Target, a MerR family transcriptional regulator from Fictibacillus macauensis: MTEAMGVTAHTLRYYEKIGLLPSIERDASGYRRYTEEDLNWLKFITKLRESNMPIRDILQYGALIKEGNHTRAARKELLQQHKEYIEQQMALLQVGLEIVNEKIMYYQEKEKGDQGLCQT

Starting minibinder: SPTLRKIERMIGQAKAKIDEYAAEIARLKAEGGKDAKRRVYNNKKMHGMKRDILATLQDFAASLQ

The two are predicted to dock like this:
Amino acid sequence: MTEAMGVTAHTLRYYEKIGLLPSIERDASGYRRYTEEDLNWLKFITKLRESNMPIRDILQYGALIKEGNHTRAARKELLQQHKEYIEQQMALLQVGLEIVNEKIMYYQEKEKGDQGLCQT
Amino acid sequence: SPTLRKIERMIGQAKAKIDEYAAEIARLKAEGGKDAKRRVYNNKKMHGMKRDILATLQDFAASLQ
């Protein structure tokens, strides 16, 4: 189950330790029993972590949820800031790709010139 | 070059955002209040992110000289 979600058992214990996941009581067979709500929360925070959202910011987001419905604007603001971070990383990668492409084209033209010199 | 002009626009935008975050941090510190520490932290984080972006863009521009 943890590997299907891309999260190790070590990471799950860490999230429980820092309060990002609730402490899960074991069932009669000794296995952790996660609710559907817990699994959906875990999927969400895993994606935020994969896009480099700091643990402290995810903890802030979770704390805002626990505080109640009056914090919805603050939750939105926090995610909007992370969205901006992601958009900026994408823009930097696109510029980097354009720079690399310009260098590739430069060398393609140099190869054509070299081939012409070798043939003559 | 079109790429250098794009980078120069992005540098200008980053500088403007850096100033906006700095002003917001100053406003939040002066205002205080219930959420001030959290909002100051968040704005300092965004300010730092934009300064890192600015530095990277300036390196890109230099590489195209």
């Amino acid at each position: 189950m943890t590997e299907a979600m891309g999260v190790t058992a070590h990471t799950l214990r860490y999230y429980e330790k820092i309060g990002l996941l609730p402490s899960i009581e074991r069932d009669a067979s000794g296995y952790r029993r996660y609710t559907e709500e817990d699994l959906n929360w875990l999927k969400f925070i895993t994606k935020l972590r994969e896009s480099n959202m700091p643990i402290r910011d995810i903890l802030q987001y979770g704390a805002l949820i626990k505080e109640g419905n009056h914090t919805r604007a603050a939750r939105k603001e926090l995610l909007q800031q992370h969205k901006e971070y992601i958009e900026q990383q994408m823009a930097l990668l696109q510029v980097g790709l354009e720079i690399v492409n310009e260098k590739i084209m430069y060398y393609q033209e140099k190869e054509k010139g070299d081939q012409g010199l070798c043939q003559t | 070059s079109p790429t250098l002009r794009k980078i120069e626009r992005m540098i200008g935008q980053a500088k403007a955002k850096i100033d906006e975050y700095a002003a917001e941090i100053a406003r939040l510190k002066a205002e205080g209040g219930k959420d001030a520490k959290r909002r100051v932290y968040n704005n300092k984080k965004m300010h730092g992110m934009k300064r890192d972006i600015l530095a990277t863009l300036q390196d890109f521009a230099a590489s195209l000289q």

All structures and binding outcomes described here come from computation, not from experimental measurement.

## Trial 1

With Glu24Met, in binder helix 1, the modelled interface improves, and this design becomes the reference, the best so far, on which further mutations are made. Neither side chain contacts the target steadily. Binder Lys50 gains packing against target Glu84, but no direct contact explains the result.

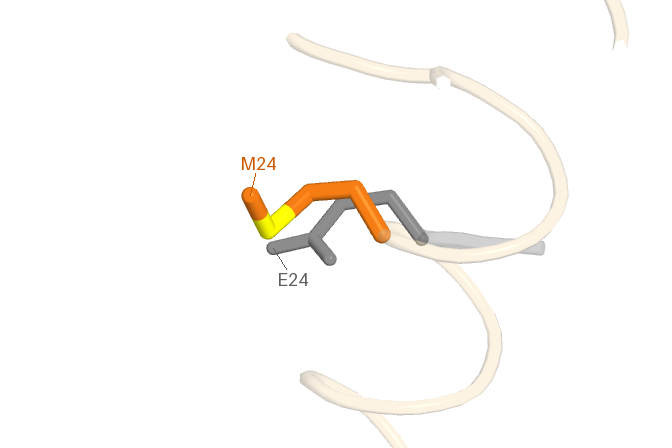
Glu24Met, with the old side chain gray and the new one orange; target residues, blue in other close-ups, are too distant to appear. Only one of the repeated predictions is pictured each time, with dashes for its possible hydrogen bonds; only those that persist from model to model count as bonds in the text.

## Trial 2

Thr3Ile, early in helix 1, leaves the modelled interface essentially unchanged and is not kept. A hydrogen bond to target Glu102 gives way to packing against Glu98, Ile99 and Glu102. Binder Lys6 and Leu64 lose their nonpolar contacts, so gains and losses may cancel.

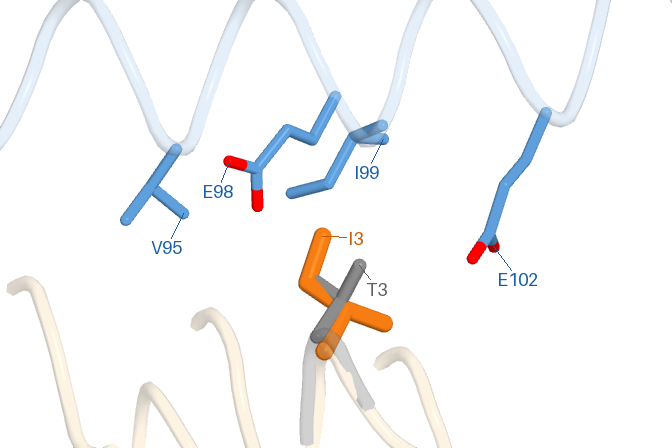
Thr3Ile beside target Val95, Glu98, Ile99 and Glu102.

## Trial 3

Leu64Met, at the end of helix 2, makes no appreciable difference, and the reference stands. Leucine rests against target Ile99, whereas methionine only grazes Ile99 and Glu102, suggesting that this terminal contact contributes little.

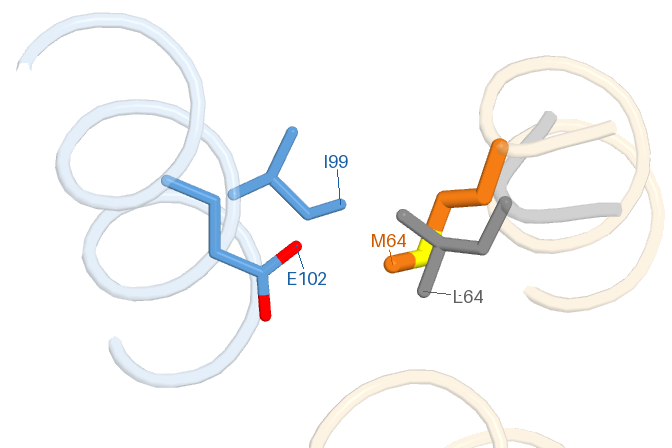
Leu64Met with target Ile99 and Glu102.

## Trial 4

The modelled interface deteriorates sharply with Ile7Arg in helix 1, which is discarded. Isoleucine packs against target Val95; arginine finds no stable partner, and binder Lys6 also loses Val95. A charged group probably suits this hydrophobic patch poorly.

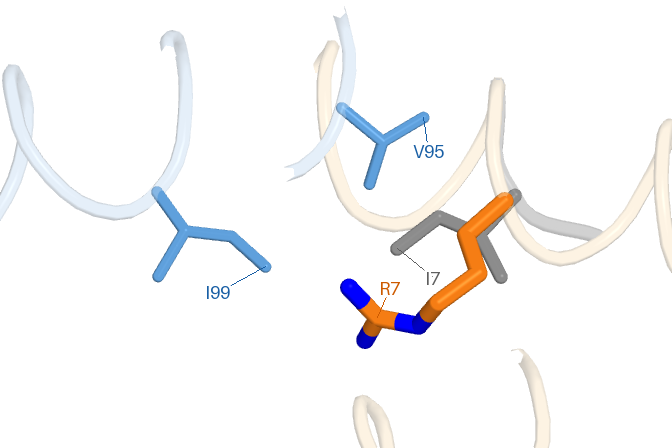
Ile7Arg near target Val95 and Ile99.

## Trial 5

Thr56Ser, in helix 2, causes the modelled interface to deteriorate, so threonine stays. Both residues touch target Leu92, but binder Lys6 loses target Val95 and binder Lys50 loses its hydrogen bond to target Gln88. Removing the methyl group may subtly change how the binder sits.

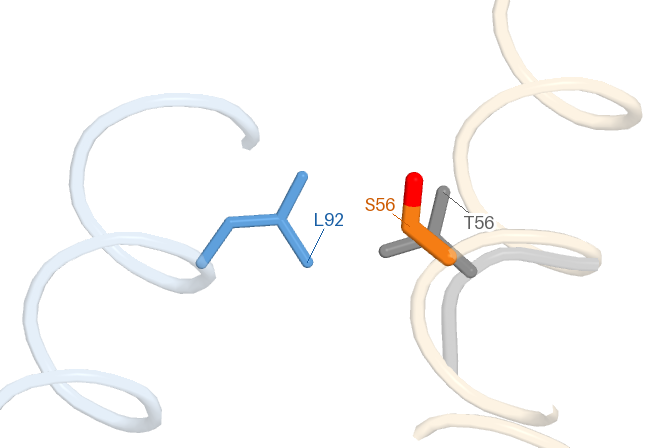
Thr56Ser next to target Leu92.

## Trial 6

On introducing Arg39Leu in helix 2, the modelled interface deteriorates, and the reference is retained. The salt bridge to target Glu77 disappears, as the shorter, neutral leucine hardly reaches that residue. Several other contacts shift, but the missing charge pair is a plausible cause.

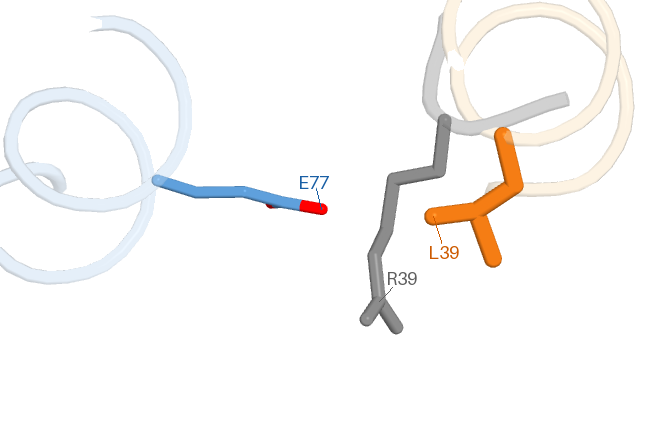
Arg39Leu with target Glu77.

## Trial 7

Lys6Ser/Tyr41His alters both helices, and the modelled interface deteriorates markedly; neither mutation is kept. Serine gives up lysine's salt bridge to target Glu98 and its packing against Val95. Histidine preserves tyrosine's hydrogen bond to target Arg56 but not its packing there. Either loss could be responsible.

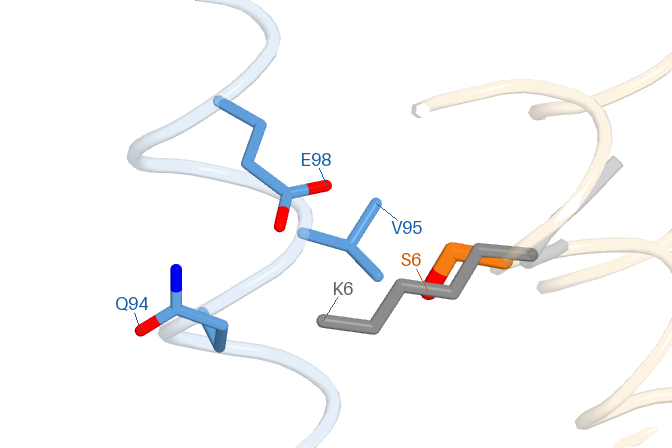
Lys6Ser beside target Gln94, Val95 and Glu98.

## Trial 8

Asn43His/Ile53Ser alters helix 2, and the modelled interface improves; both mutations enter the reference. Histidine, like asparagine, only brushes target Gln81, and adds a faint contact with Glu77. Serine keeps isoleucine's contact with target Gln88 but loses Leu92. The contacts do not explain the gain, and neither mutation can be credited alone.

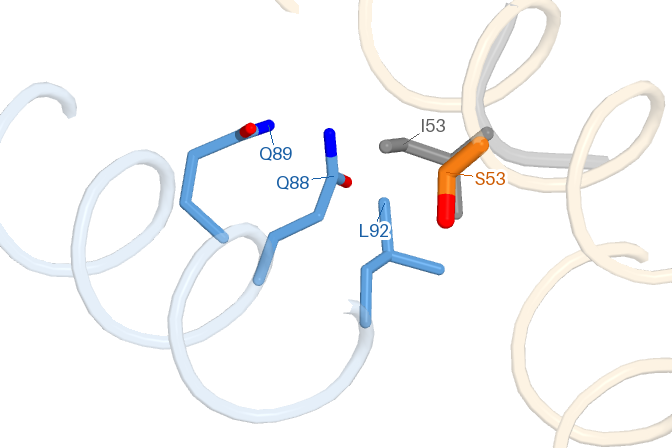
Ile53Ser with target Gln88, Gln89 and Leu92.

## Trial 9

A large deterioration of the modelled interface follows Met46Thr/Ser53Val in helix 2, and the pair is dropped. Threonine trades methionine's packing against target Gln81 and Glu84 for a hydrogen bond to Gln81, while valine restores contact with target Leu92. Binder Lys17 and Tyr21 lose their polar links to Glu84. Disruption around that glutamate may outweigh the contacts gained, although the two mutations are not separated.

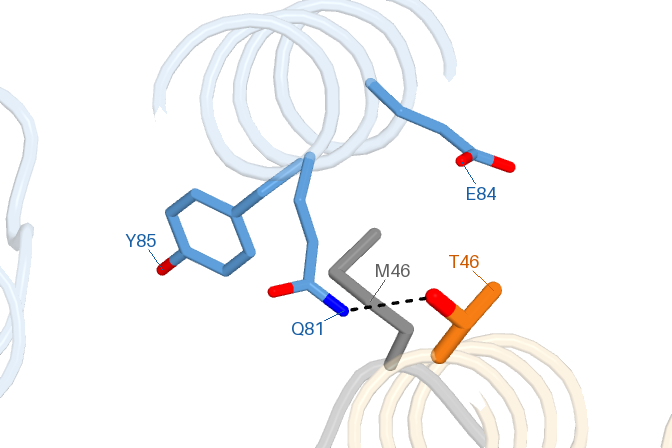
Met46Thr near target Gln81, Glu84 and Tyr85.

## Trial 10

The modelled interface holds about level with Lys45Arg in helix 2, so lysine remains. Both side chains pack against target Asp57 and form a salt bridge with it, suggesting that either cation serves. The salt bridge from binder Lys17 to target Glu84 is lost without evident cost.

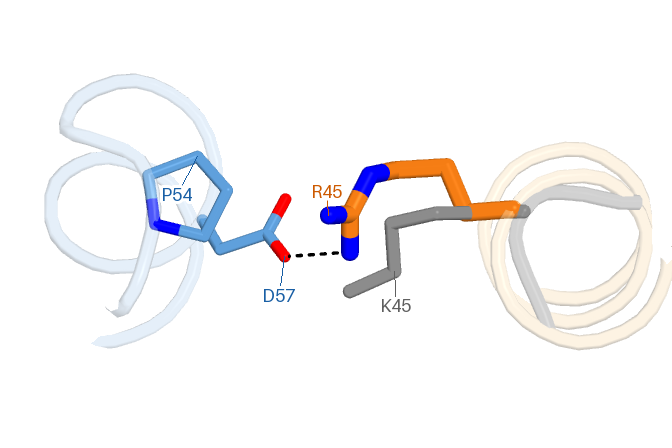
Lys45Arg with target Pro54 and Asp57.

## Trial 11

With Met10Trp/Phe60Gln, one mutation in each helix, the modelled interface deteriorates strongly, and the reference stands. Tryptophan maintains methionine's contacts with target Ala91 and Val95. Glutamine keeps phenylalanine's contact with target Val95 but loses Ile99. A polar amide on this hydrophobic surface is a likely liability, though tryptophan's bulk may also matter.

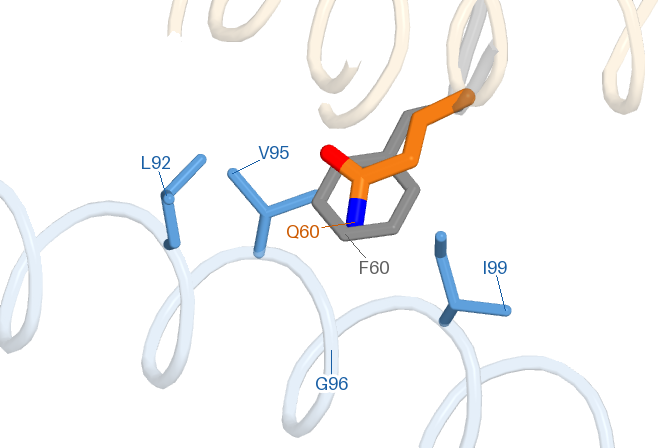
Phe60Gln beside target Leu92, Val95, Gly96 and Ile99.

## Trial 12

Arg39Lys/Leu57Lys, in helix 2, makes the modelled interface deteriorate severely and is rejected. In the reference, the arginine pairs with target Glu77 and the leucine lies against target Leu92. The mutant cannot be placed reliably on the target, so its contacts are unknown. A charge facing Leu92 could be unfavorable, but this is conjecture.

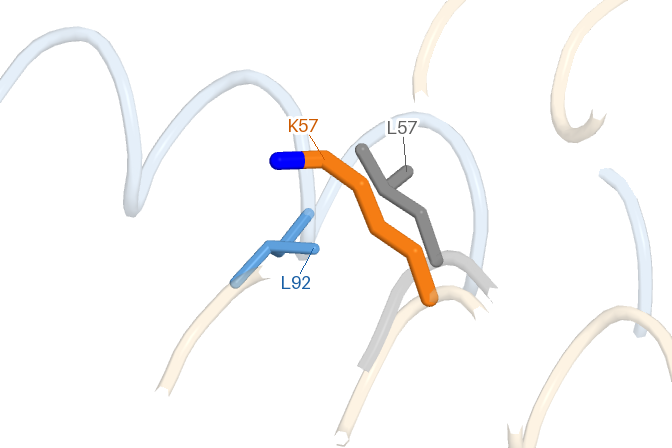
Leu57Lys with target Leu92.

## Trial 13

Thr3Ile, now made on the updated reference, again has little effect on the modelled interface and is not adopted. Packing against target Glu98, Ile99 and Glu102 replaces the hydrogen bond to Glu102, this time without losses elsewhere. The two kinds of contact appear roughly equivalent here.

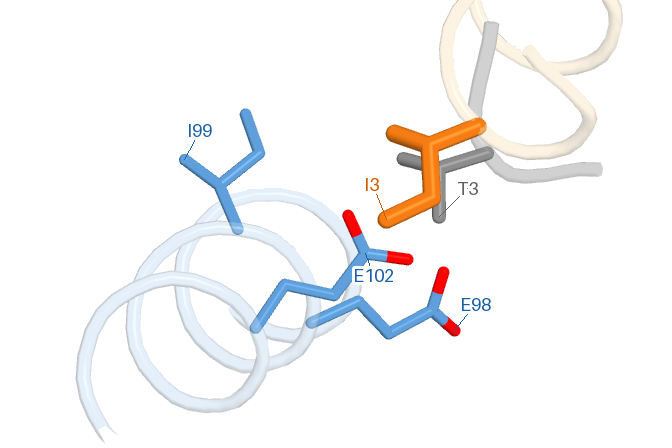
Thr3Ile near target Glu98, Ile99 and Glu102.

## Trial 14

The modelled interface deteriorates greatly with Met10Ser/Arg39Gln, and both are set aside. Neither new residue holds a target contact, so helix 1 loses packing against target Ala91 and Val95, and helix 2 its salt bridge to target Glu77. Binder Asn42 and Lys50 also let go of target Gln60 and Glu84, respectively. Removing two distant anchors may loosen the whole interface.

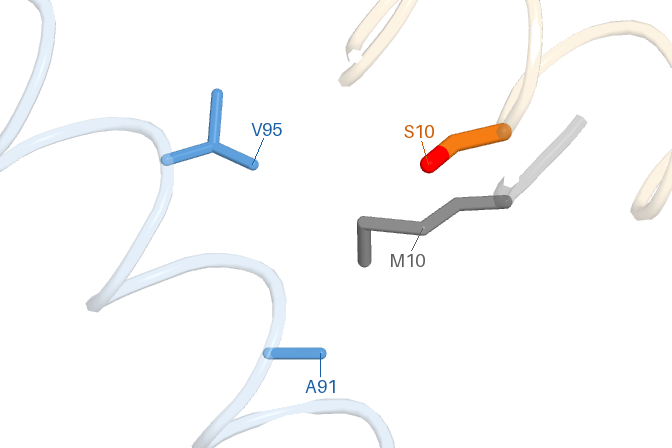
Met10Ser with target Ala91 and Val95.

## Trial 15

Met46Arg, in helix 2, brings a steep deterioration of the modelled interface, so methionine stays. Arginine still packs against target Gln81 and Glu84 and adds a salt bridge to Glu84, yet binder Lys17 and Tyr21 lose their bonds to that residue, as in trial 9. Methionine may fill this space without disturbing its polar neighbors.

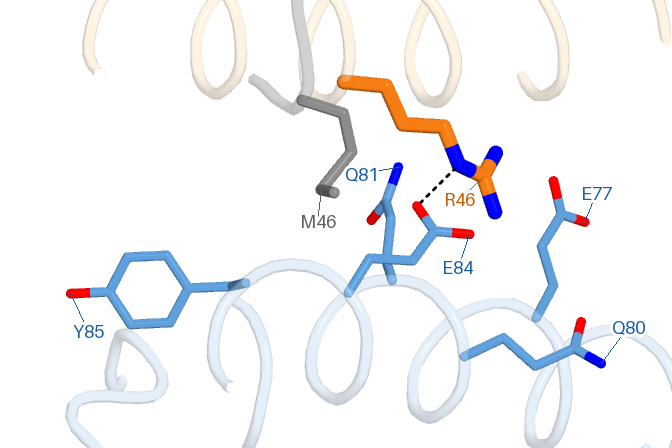
Met46Arg among target Glu77, Gln80, Gln81, Glu84 and Tyr85.

## Trial 16

The modelled interface improves with Lys50Tyr in helix 2, which joins the reference. Lysine packs against target Glu84, forms a salt bridge with it and hydrogen-bonds to Gln88. Tyrosine hydrogen-bonds to Glu84 and packs against both, so its ring may cover this surface better. Binder Lys6 and Phe60 gain contacts with target Val95 and Gly96, respectively, while binder Thr56 leaves target Leu92.

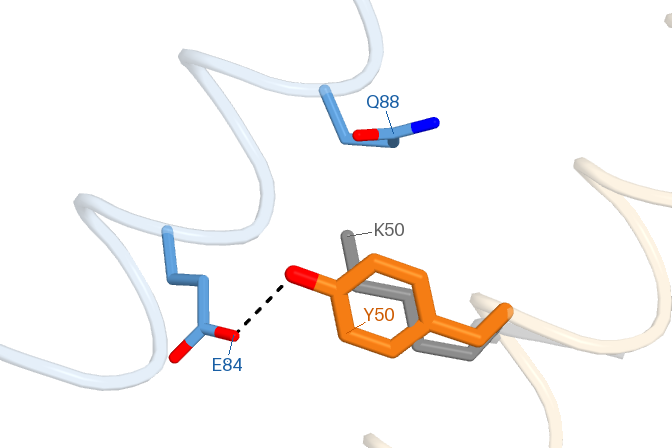
Lys50Tyr beside target Glu84 and Gln88.

## Trial 17

With Arg38Glu/Ser53Lys in helix 2, the modelled interface deteriorates, and neither is carried forward. Glutamate exchanges arginine's packing against target Gln60 for a salt bridge to target Arg56. Lysine adds a hydrogen bond to target Gln88 and packing against Leu92. Although binder Phe60 loses target Gly96, the contacts offer no clear explanation.

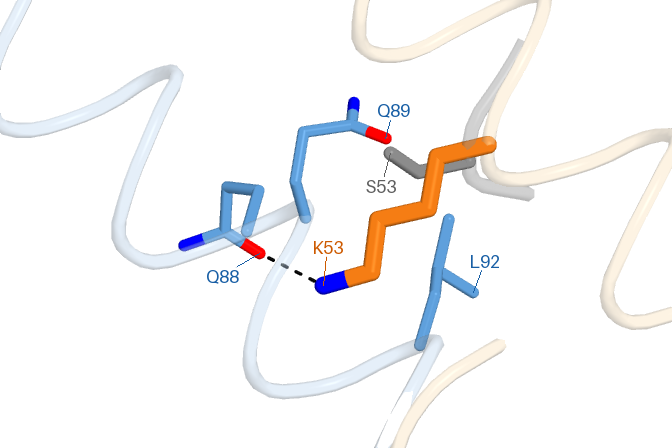
Ser53Lys with target Gln88, Gln89 and Leu92.

## Trial 18

Lys6Arg/Leu64Phe, near the two ends of the chain, leaves the modelled interface much as it was and is not retained. Arginine reproduces the salt bridge to target Glu98 and the packing against Val95, while phenylalanine takes over the contact with target Ile99. Preserving charge and hydrophobicity seems sufficient.

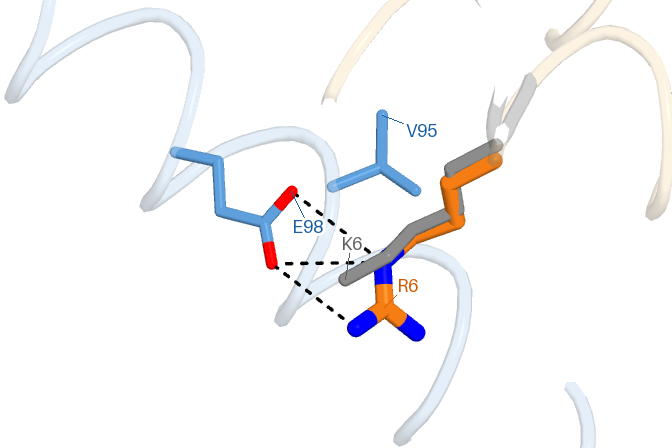
Lys6Arg near target Val95 and Glu98.

## Trial 19

After Tyr50Phe in helix 2, the modelled interface is about the same, and tyrosine stays. Phenylalanine loses the contacts with target Glu84 but still lies against Gln88. This suggests that the ring matters more than the hydroxyl.

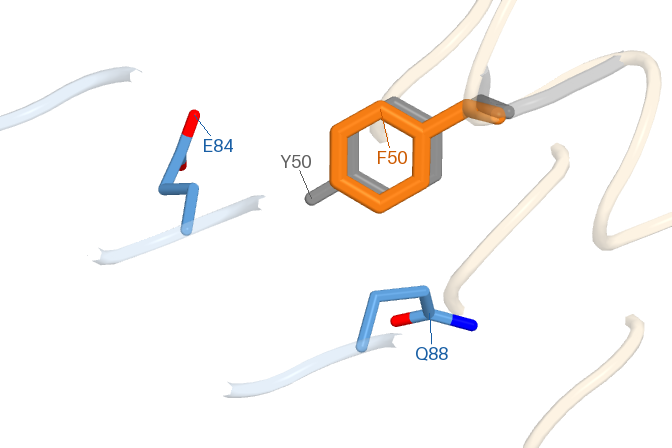
Tyr50Phe with target Glu84 and Gln88.

## Final design and target preferences

The best design overall comes from trial 16 and carries Glu24Met/Asn43His/Lys50Tyr/Ile53Ser. Its modelled interface is greatly improved over the start and is predicted with confidence.

Final sequence: SPTLRKIERMIGQAKAKIDEYAAMIARLKAEGGKDAKRRVYNHKKMHGMYRDSLATLQDFAASLQ

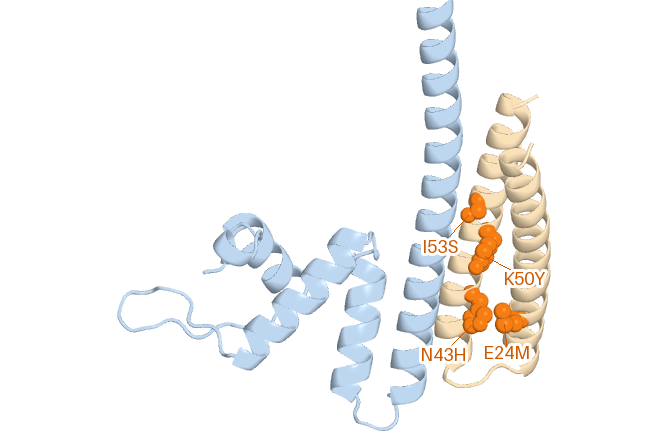
The final complex, with the target pale blue, the binder pale orange and the side chains that differ from the start as orange spheres.

The predictions favor nonpolar side chains at binder positions 7, 10, 57 and 60, covering the target's hydrophobic stretch of Ala91, Leu92, Val95 and Ile99. In the center, they favor methionine at binder position 46 and an aromatic ring at 50, set against target Gln81, Glu84 and Gln88, with binder Tyr21 free to hydrogen-bond to Glu84. Positive residues at binder positions 6, 39 and 45 complement target Glu98, Glu77 and Asp57, respectively. Binder positions 3 and 64 tolerate the hydrophobic alternatives tried, while the roles of binder Met24, His43 and Ser53 remain unexplained.

Single mutations argue against arginine at binder position 7 or 46, leucine at 39 and serine at 56. Paired mutations suggest, less firmly, avoiding polar or charged residues at 10, 57 and 60. Overall, the predictions favor preserving the hydrophobic cover and the peripheral charge pairs over adding new salt bridges.